# Substitutions in a minibinder against adenylate kinase

The target is adenylate kinase: MASIVLFGPPGAGKGTQAAIIMAETGLPQVSTGDMLRAALGQGSSLGLEAKSFMEAGKLVPDSIIIGLIEKRLQEKDASNGVLLDGFPRTVAQAEALMEIEEVEVVLSIEVPDGRIIERICGRYSCPQCGAVYHDSFNPTTSEDICDNCSHHGMKRRADDNEETVASRLEAYHSQTRPLADWYSQRGLFQAVDGDRDIELVGESLLKVLSGLRGE

The starting binder is: MTFEEARDIVDELLEQLAETGDAEEAFRLFQFAFRLIDYYFRGKDEEAYRERLDYLIDIYNDWLERRQ

Co-folded model of the target and the binder:
């Protein structure tokens, strides 16, 4: 069994690409949200232990985090591996993960920062149905009217501004750079050009996977 | 509660978390922020969900590290 790690900055479409990979591979996704739900909502001994560290104002040791992931990997749907999203976040965690699970590849969706800023800052959505639009790339047919449900009054998120997005990108690169170097030194890091239509990015990711699996 | 209201509350909780000196309060703020992010963002705006969750985790880990 071998797992896939997915990297991508905010606005890269990582969520959509995760869904494409899951559909093709049959692998379940394991995210930090899944781990937090297990730790905070379950009565498991590892979950209660993690919670007690947090209540005491202490970092949860990596051994507990890895234990939660290891228990998830023992579930039936994870027998062929998982798609990891949001973990590992440090080299120490990547080292610990390697001790319990084979990582087949780290797929990194790469988009120039300026393009991410353009994608996020021009985006708006229908508050009624959730359909997403963009000033340049996918505008509504009629101004301020949703193409999907005809709702009048589109919305932009307040934090979809250039300054906020640039700050988030800097944090992402700072966190991800040591991980990318660590995995690259092990021959596991595969960058994919994410500055393309979402379907083409998906095809590129799947092509990397099929190449690794001799398909 | 609307998505916009949940987002505004989450942002306020993150500010309070960054400023508190009390471990029990920090954990309660973290739990509440996580519940709002998980309930209102997940399944509605998956990119915002992951971004907000990552940000929450970064703020909380930073808070924990400052107290070590």
């Amino acid at each position: 069994m071998a797992s896939i790690v997915l990297f991508g900055p905010p606005g890269a479409g990582k969520g959509t690409q995760a869904a494409i990979i899951m559909a093709e591979t049959g692998l379940p996704q394991v995210s930090t949200g899944d781990m937090l739900r297990a730790a905070l909502g379950q009565g498991s001994s590892l979950g209660l232990e993690a919670k007690s560290f947090m209540e005491a104002g202490k970092l949860v040791p990596d051994s507990i985090i890895i234990g939660l992931i290891e228990k998830r990997l023992q579930e039936k749907d994870a027998s062929n591996g998982v798609l990891l999203d949001g973990f590992p976040r440090t080299v120490a965690q990547a080292e610990a993960l390697m001790e319990i699970e084979e990582v087949e590849v780290v797929l990194s969706i790469e988009v120039p920062d300026g393009r991410i800023i353009e994608r996020i800052c021009g985006r708006y959505s229908c508050p009624q149905c959730g359909a997403v639009y963009h000033d340049s790339f996918n505008p509504t047919t009629s101004e301020d009217i949703c193409d999907n449900c005809s709702h009048h009054g589109m919305k932009r998120r307040a934090d979809d501004n250039e300054e906020t997005v640039a700050s988030r990108l800097e944090a992402y690169h700072s966190q991800t750079r040591p991980l990318a170097d660590w995995y690259s030194q092990r021959g596991l890091f595969q960058a994919v050009d994410g500055d393309r239509d979402i379907e083409l990015v998906g095809e590129s990711l799947l092509k990397v996977l099929s190449g690794l699996r001799g398909e | 509660m609307t998505f916009e209201e949940a987002r505004d509350i989450v942002d306020e909780l993150l500010e309070q978390l960054a400023e508190t000196g009390d471990a029990e309060e920090a954990f309660r703020l973290f739990q509440f922020a996580f519940r709002l992010i998980d309930y209102y963002f997940r399944g509605k705006d998956e990119e915002a969900y992951r971004e907000r969750l990552d940000y929450l985790i970064d703020i909380y880990n930073d808070w924990l590290e400052r107290r070590q």

Every structure and binding effect described here is a computational prediction, not a measurement.

## Asp45Gln, Asp54Glu and Gln68Asp

The first mutant has glutamine in place of Asp45, glutamate in place of Asp54 and aspartate in place of Gln68. Asp45 has no steady partner, Asp54 grazes target Thr32 and Arg89, and Gln68 brushes the target's Gly57–Leu59 loop.

In predicted binding, the advantage goes to the starting design, which remains the incumbent. The mutant cannot be placed reliably, and such light original contacts do not explain why.

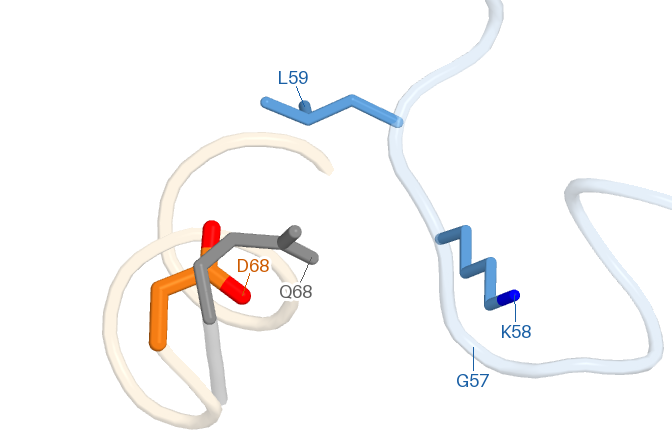
Gln68Asp, overlaid on the earlier pose near target Gly57, Lys58 and Leu59, with the old side chain gray, the new orange and the target blue. Dashes in these pictures mark polar contacts in a single prediction; the text counts only contacts that most of the models share.

## Gln31Met and Leu53Gln

Methionine goes in place of Gln31, which rests on target Leu40, and glutamine in place of Leu53, which skims target Thr32, Gly33 and Leu36.

All told, this mutant is predicted to bind more strongly, and it becomes the incumbent. Met31 keeps the Leu40 contact, while Gln53 settles against target Gly33. Methionine plausibly suits a leucine neighbor better than a polar amide does, though either substitution could be responsible.

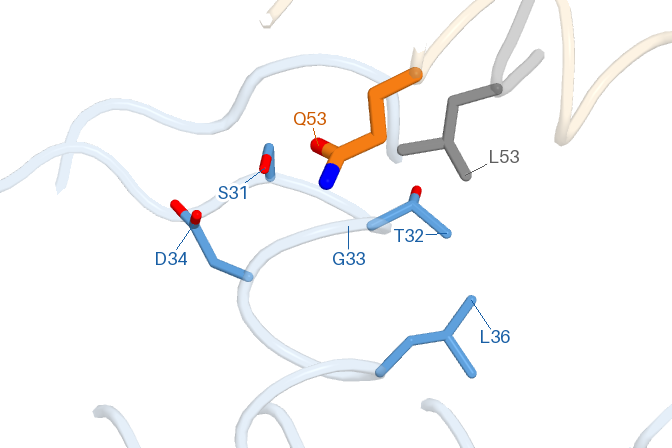
Leu53Gln beside target Ser31, Thr32, Gly33, Asp34 and Leu36.

## Phe34Leu and Arg67Gln

This mutant carries leucine in place of Phe34 and glutamine in place of Arg67. Phe34 lies across target Gly33, Leu36, Arg37 and Leu40; Arg67 makes no lasting contact.

Its modelled binding outperforms the incumbent's, so both substitutions are kept. Leu34 retains Gly33 and Arg37, and Gln67 just reaches target Gly57. The binder's Phe27 gains target Leu40, and its Gln53 hydrogen-bonds to target Asp34. The smaller leucine may let its neighbors seat better.

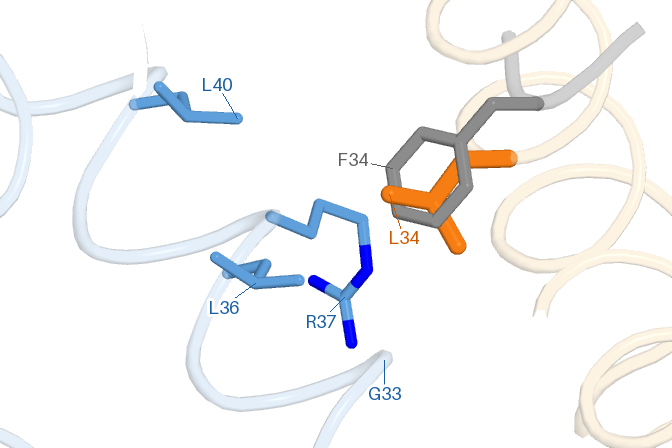
Phe34Leu against target Gly33, Leu36, Arg37 and Leu40.

## Asp8Glu and Asp11Gln

Glutamate in place of Asp8 comes with glutamine in place of Asp11. Asp8 forms a salt bridge with target Lys155, and Asp11 sits near the like-charged target Asp159.

The prediction is a large impairment, and the incumbent stays. Glu8 keeps the bridge and Gln11 packs on Asp159, apparently relieving a repulsion. The binder's Phe27 loses target Leu40, among other shifts, but the local contacts do not explain so large a drop.

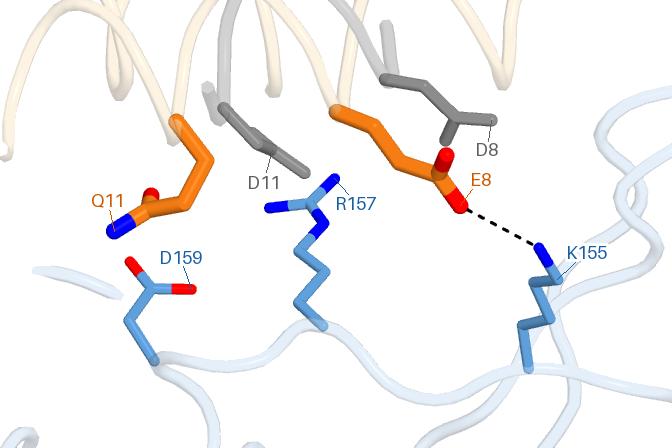
Asp8Glu and Asp11Gln near target Lys155, Arg157 and Asp159.

## Met31Gln and Gln53Arg

Glutamine returns in place of Met31, which touches target Leu40. Arginine goes in place of Gln53, which lies on target Gly33 and hydrogen-bonds to Ser31 and Asp34.

The computed advantage lies with the incumbent, by a wide margin. No dependable pose emerges. Arginine may be too long for glutamine's polar niche, and the reversion also gives up a hydrophobic partner for Leu40.

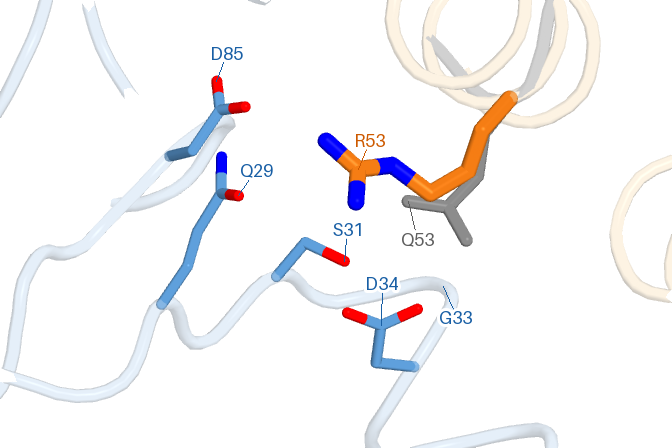
Gln53Arg, overlaid on the earlier pose near target Ser31, Gly33 and Asp34.

## Glu24Lys, Asp38Tyr and Arg50Phe

Here lysine stands in place of Glu24, tyrosine in place of Asp38 and phenylalanine in place of Arg50. Glu24 grazes target Glu55, and Asp38 pairs with target Arg37. Arg50 touches target Gly15, hydrogen-bonds to Gln29 and Ser31, and forms a salt bridge with Asp34.

Overall, the mutant is expected to bind more strongly and takes over as incumbent. Lys24 stays peripheral. Tyr38 lies against target Asp34 and Arg37, and Phe50 against target Gly15, Ala18, Gln29 and Asp85. Ring packing may repay the lost salt bridges, which are often worth little when water competes for the charges.

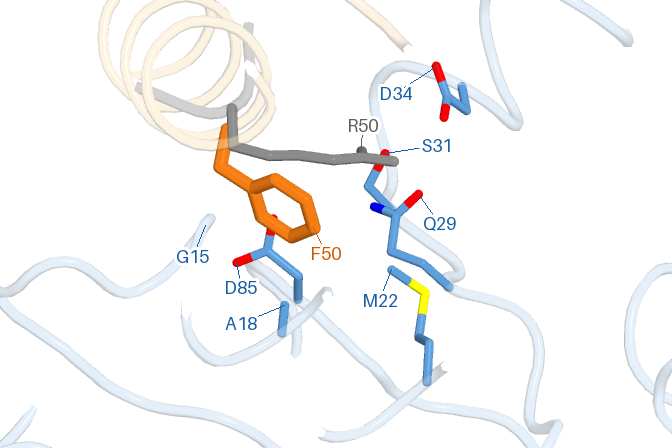
Arg50Phe among target Gly15, Ala18, Gln29, Ser31, Asp34 and Asp85.

## Arg7Met and Asp54Glu

Methionine goes in place of Arg7, which brushes target Ser125, Cys126 and Gly130. Glutamate goes in place of Asp54, which now pairs with target Lys14 near Asp85.

Predicted binding parallels that of the incumbent, which is retained. Glu54 keeps the same charged neighbors, so either acid seems workable. Met7 packs on target Pro127 and Lys155, but the binder's Tyr38 and Phe50 lose some packing, perhaps cancelling any gain.

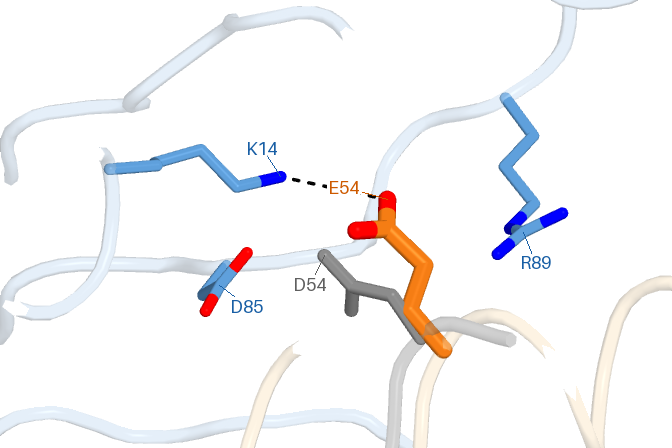
Asp54Glu near target Lys14, Asp85 and Arg89.

## Leu64Phe and Glu65Ile

This mutant has phenylalanine in place of Leu64, which nestles against target Gly57, Lys58 and Leu59, and isoleucine in place of Glu65, which touches that same Leu59.

A large impairment is predicted, so neither is kept. Phe64 additionally reaches target Met54, but Ile65 disengages and the binder's Gln68 loses its hydrogen bond to the target's Gly57 backbone. The bulkier ring may disturb how the helix end meets this loop.

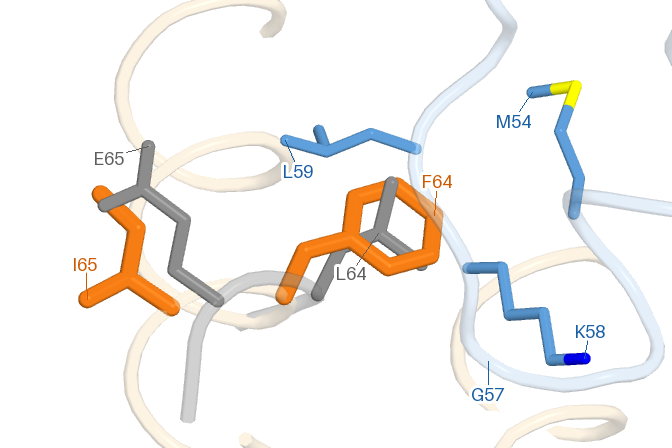
Leu64Phe and Glu65Ile beside target Met54, Gly57, Lys58 and Leu59.

## Tyr38Lys, Arg52Ile and Ile57Tyr

The substitutions are lysine in place of Tyr38, isoleucine in place of Arg52 and tyrosine in place of Ile57. Tyr38 covers target Asp34 and Arg37. Arg52 pairs with target Asp159, near Arg157 and Arg168, while Ile57 skims target Thr32, Gly33 and Arg89.

The incumbent keeps its place with a large predicted advantage. Tyr57 packs on Thr32 and Arg89, but Ile52 finds no steady partner and Lys38 puts positive charge beside Arg37. The lost salt bridge and new repulsion probably outweigh the added packing.

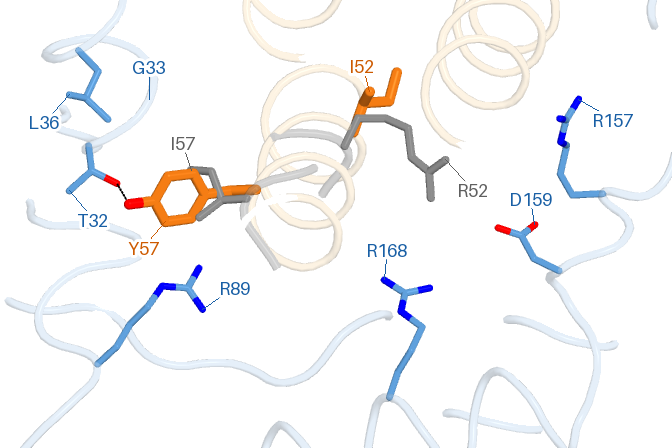
Arg52Ile and Ile57Tyr with target Thr32, Arg89, Arg157, Asp159 and Arg168.

## Asp11Tyr, Glu46Met and Glu65Asp

Tyrosine goes in place of Asp11, methionine in place of Glu46 and aspartate in place of Glu65. Asp11 now rests on target Arg157 near Asp159, Glu46 grazes target Gly15, and Glu65 touches target Leu59.

All told, the mutant is predicted to bind far more weakly and is dropped. Without a trustworthy pose the cause is unclear, although the binder's Asp11 and Glu65 were each also replaced in an earlier steep decline.

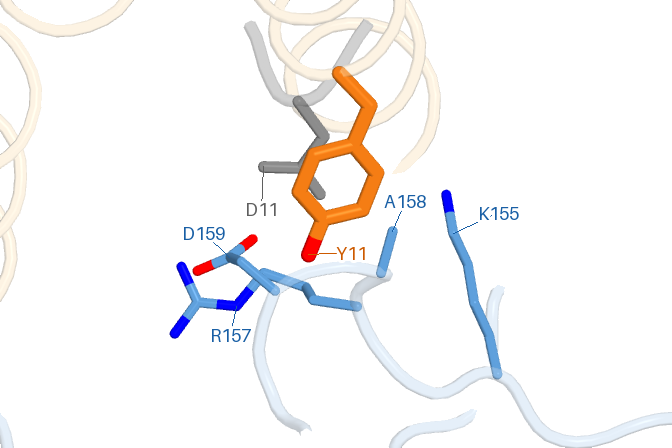
Asp11Tyr, overlaid on the earlier pose near target Lys155, Arg157 and Asp159.

## Tyr38Lys and Phe50Tyr

Lysine in place of Tyr38 now accompanies tyrosine in place of Phe50. Tyr38 lies on target Asp34 and Arg37, and Phe50 on target Gly15, Ala18, Gln29 and Asp85.

Modelled binding underperforms that of the incumbent, which stays. Lys38 again faces the like-charged Arg37, and Tyr50 loses Ala18 and Asp85. The added hydroxyl may shift the ring, but its effect cannot be separated from the lysine's.

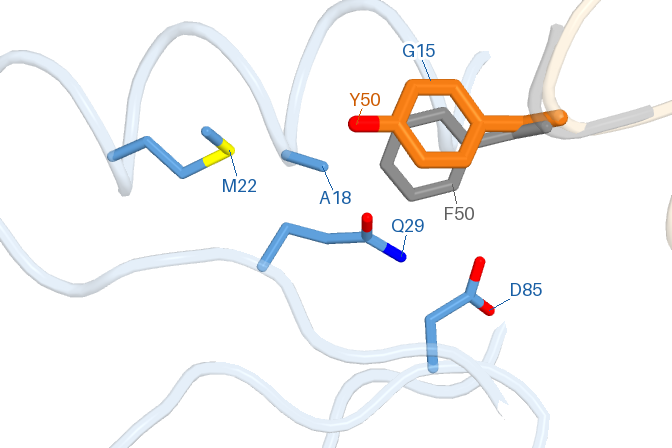
Phe50Tyr among target Gly15, Ala18, Gln29 and Asp85.

## Leu34Phe and Leu64Arg

Phenylalanine returns in place of Leu34, which contacts target Gly33 and Arg37. Arginine goes in place of Leu64, which sits on the target's Gly57–Leu59 loop.

The model indicates a severe impairment, and the incumbent stands. No convincing pose is found. Phe34 allowed one in earlier designs, so suspicion leans toward Arg64, which, like phenylalanine there, may be too large for leucine's spot.

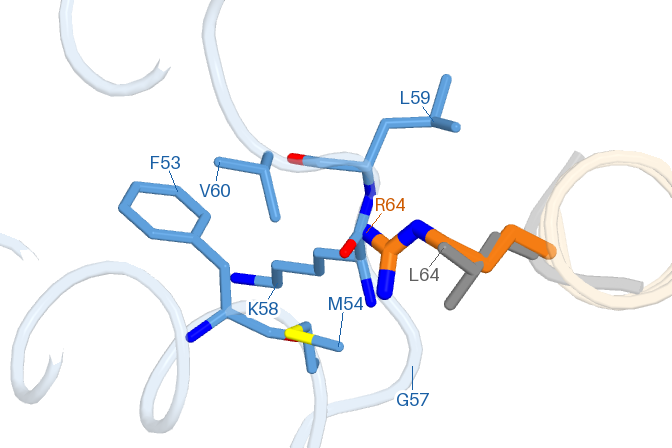
Leu64Arg, overlaid on the earlier pose near target Met54, Gly57, Lys58 and Leu59.

## Glu51Arg and Tyr60Met

This mutant has arginine in place of Glu51 and methionine in place of Tyr60. Glu51 forms salt bridges with target Arg157 and Arg168; Tyr60 packs on target Met54 and hydrogen-bonds to its backbone.

Predicted binding favors the incumbent, which carries on. Arg51 faces target Arg123 and Arg157, turning attraction into repulsion. Met60 keeps the packing but has no hydroxyl for the hydrogen bond. Both changes plausibly contribute.

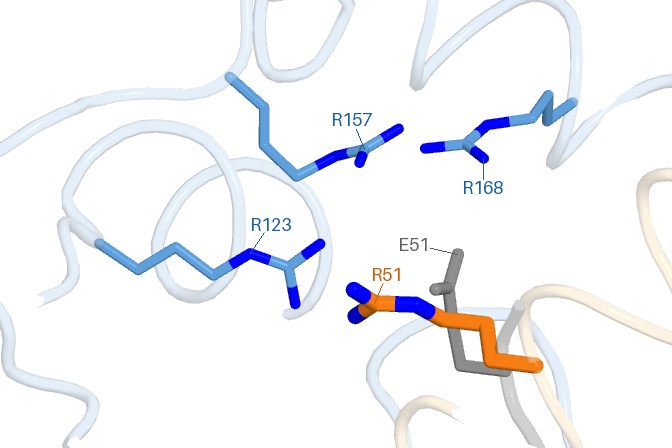
Glu51Arg near target Arg123, Arg157 and Arg168.

## Arg7Lys, Phe30Tyr and Met31Leu

Lysine goes in place of Arg7, tyrosine in place of Phe30 and leucine in place of Met31. Arg7 lightly touches the target around Ser125, Phe30 packs on target Met54, and Met31 on target Leu40.

On balance, the mutant is expected to bind more weakly and is set aside. Lys7 still grazes Ser125, and the other two keep their partners, so these contacts explain little. Farther away, the binder's Glu47 loses a hydrogen bond to the target's Gly13 backbone.

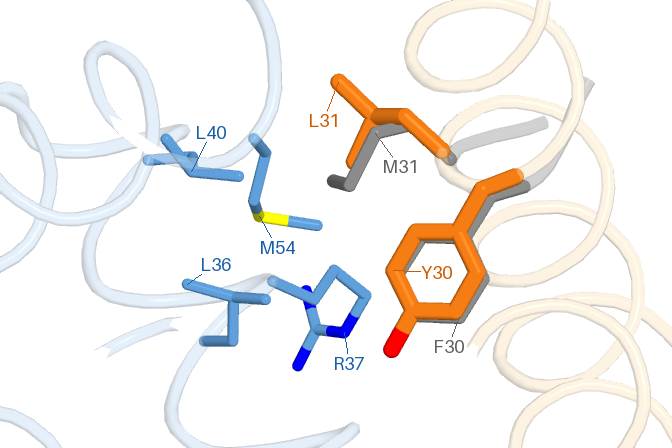
Phe30Tyr and Met31Leu beside target Leu36, Arg37, Leu40 and Met54.

## Arg35Lys and Tyr39Phe

Lysine stands in place of Arg35 and phenylalanine in place of Tyr39. Both original residues only brush target Arg37.

Computed binding matches the incumbent's, and neither substitution is adopted. Lys35 now packs on Arg37, while Phe39 remains marginal. Conservative changes at this rim probably alter too little to matter.

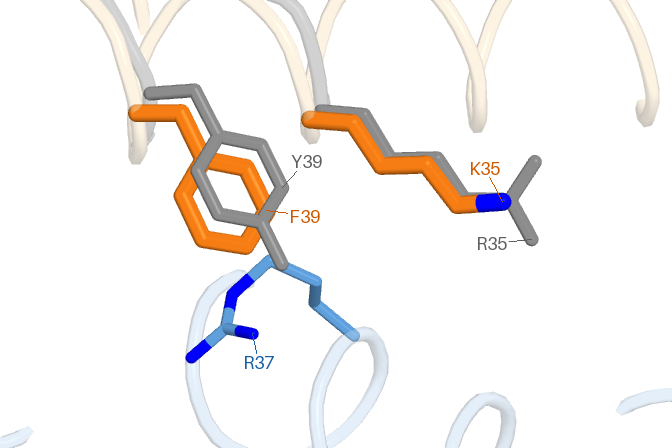
Arg35Lys and Tyr39Phe near target Arg37.

## Tyr38Glu and Glu47Thr

Glutamate goes in place of Tyr38, which covers target Asp34 and Arg37. Threonine goes in place of Glu47, which hydrogen-bonds to the backbone of target Gly13, Gly15 and Thr16.

The prediction is an impairment, leaving the incumbent unchanged. Glu38 pairs with Arg37 but sits near the like-charged Asp34, and Thr47 merely grazes Thr16. Glycine-rich kinase loops like this one cradle phosphate with their backbone amides; glutamate probably mimics that anion, which short, neutral threonine cannot.

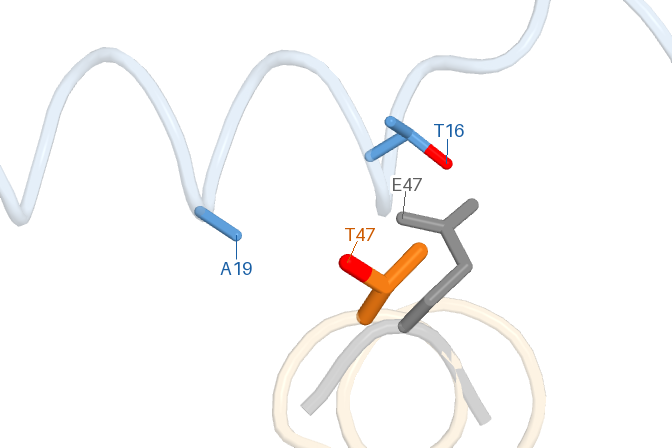
Glu47Thr near target Thr16 and Ala19, with the old binder overlaid on the new pose.

## The resulting design

The best design overall carries Lys24, Met31, Leu34, Tyr38, Phe50, Gln53 and Gln67. It has a confidently modelled interface and is predicted to bind far better than the start.

Its sequence is: MTFEEARDIVDELLEQLAETGDAKEAFRLFMFALRLIYYYFRGKDEEAYFERQDYLIDIYNDWLERQQ

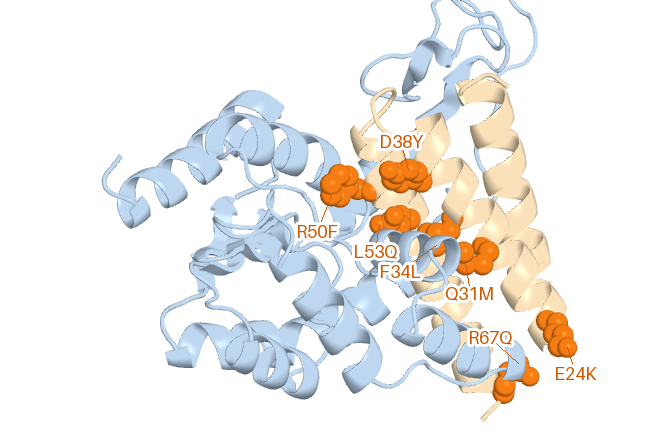
The final complex, with the target pale blue, the binder pale orange and side chains that differ from the start as orange spheres.

## What the target wants

Because substitutions came in groups, each positional preference is an inference. The predictions favor hydrophobic binder residues along the target's Gly33–Leu59 stretch: Phe27 and Met31 on Leu40, Phe30 on Met54, a compact Leu34 on Gly33 and Arg37, and Leu64 on the Gly57 loop. They also favor rings on the binder: Phe50 by target Ala18, Tyr38 over target Asp34 and Arg37, and Tyr60, whose hydroxyl reaches the target's Met54 backbone.

The favored polar anchors are Glu47 in the target's glycine-rich loop and Gln53 at target Ser31 and Asp34. Binder acids at 8, 51, 54 and 58 meet target Lys155, Arg157 and Arg168, Lys14, and Arg89 respectively, while the binder's Arg52 answers target Asp159.

On the binder, the predictions discourage positive charge at 38 or 51, arginine at 53, extra bulk at 64 and a short neutral residue at 47. Replacing Asp11 or Glu65 also accompanies large predicted losses, although their contacts do not show why.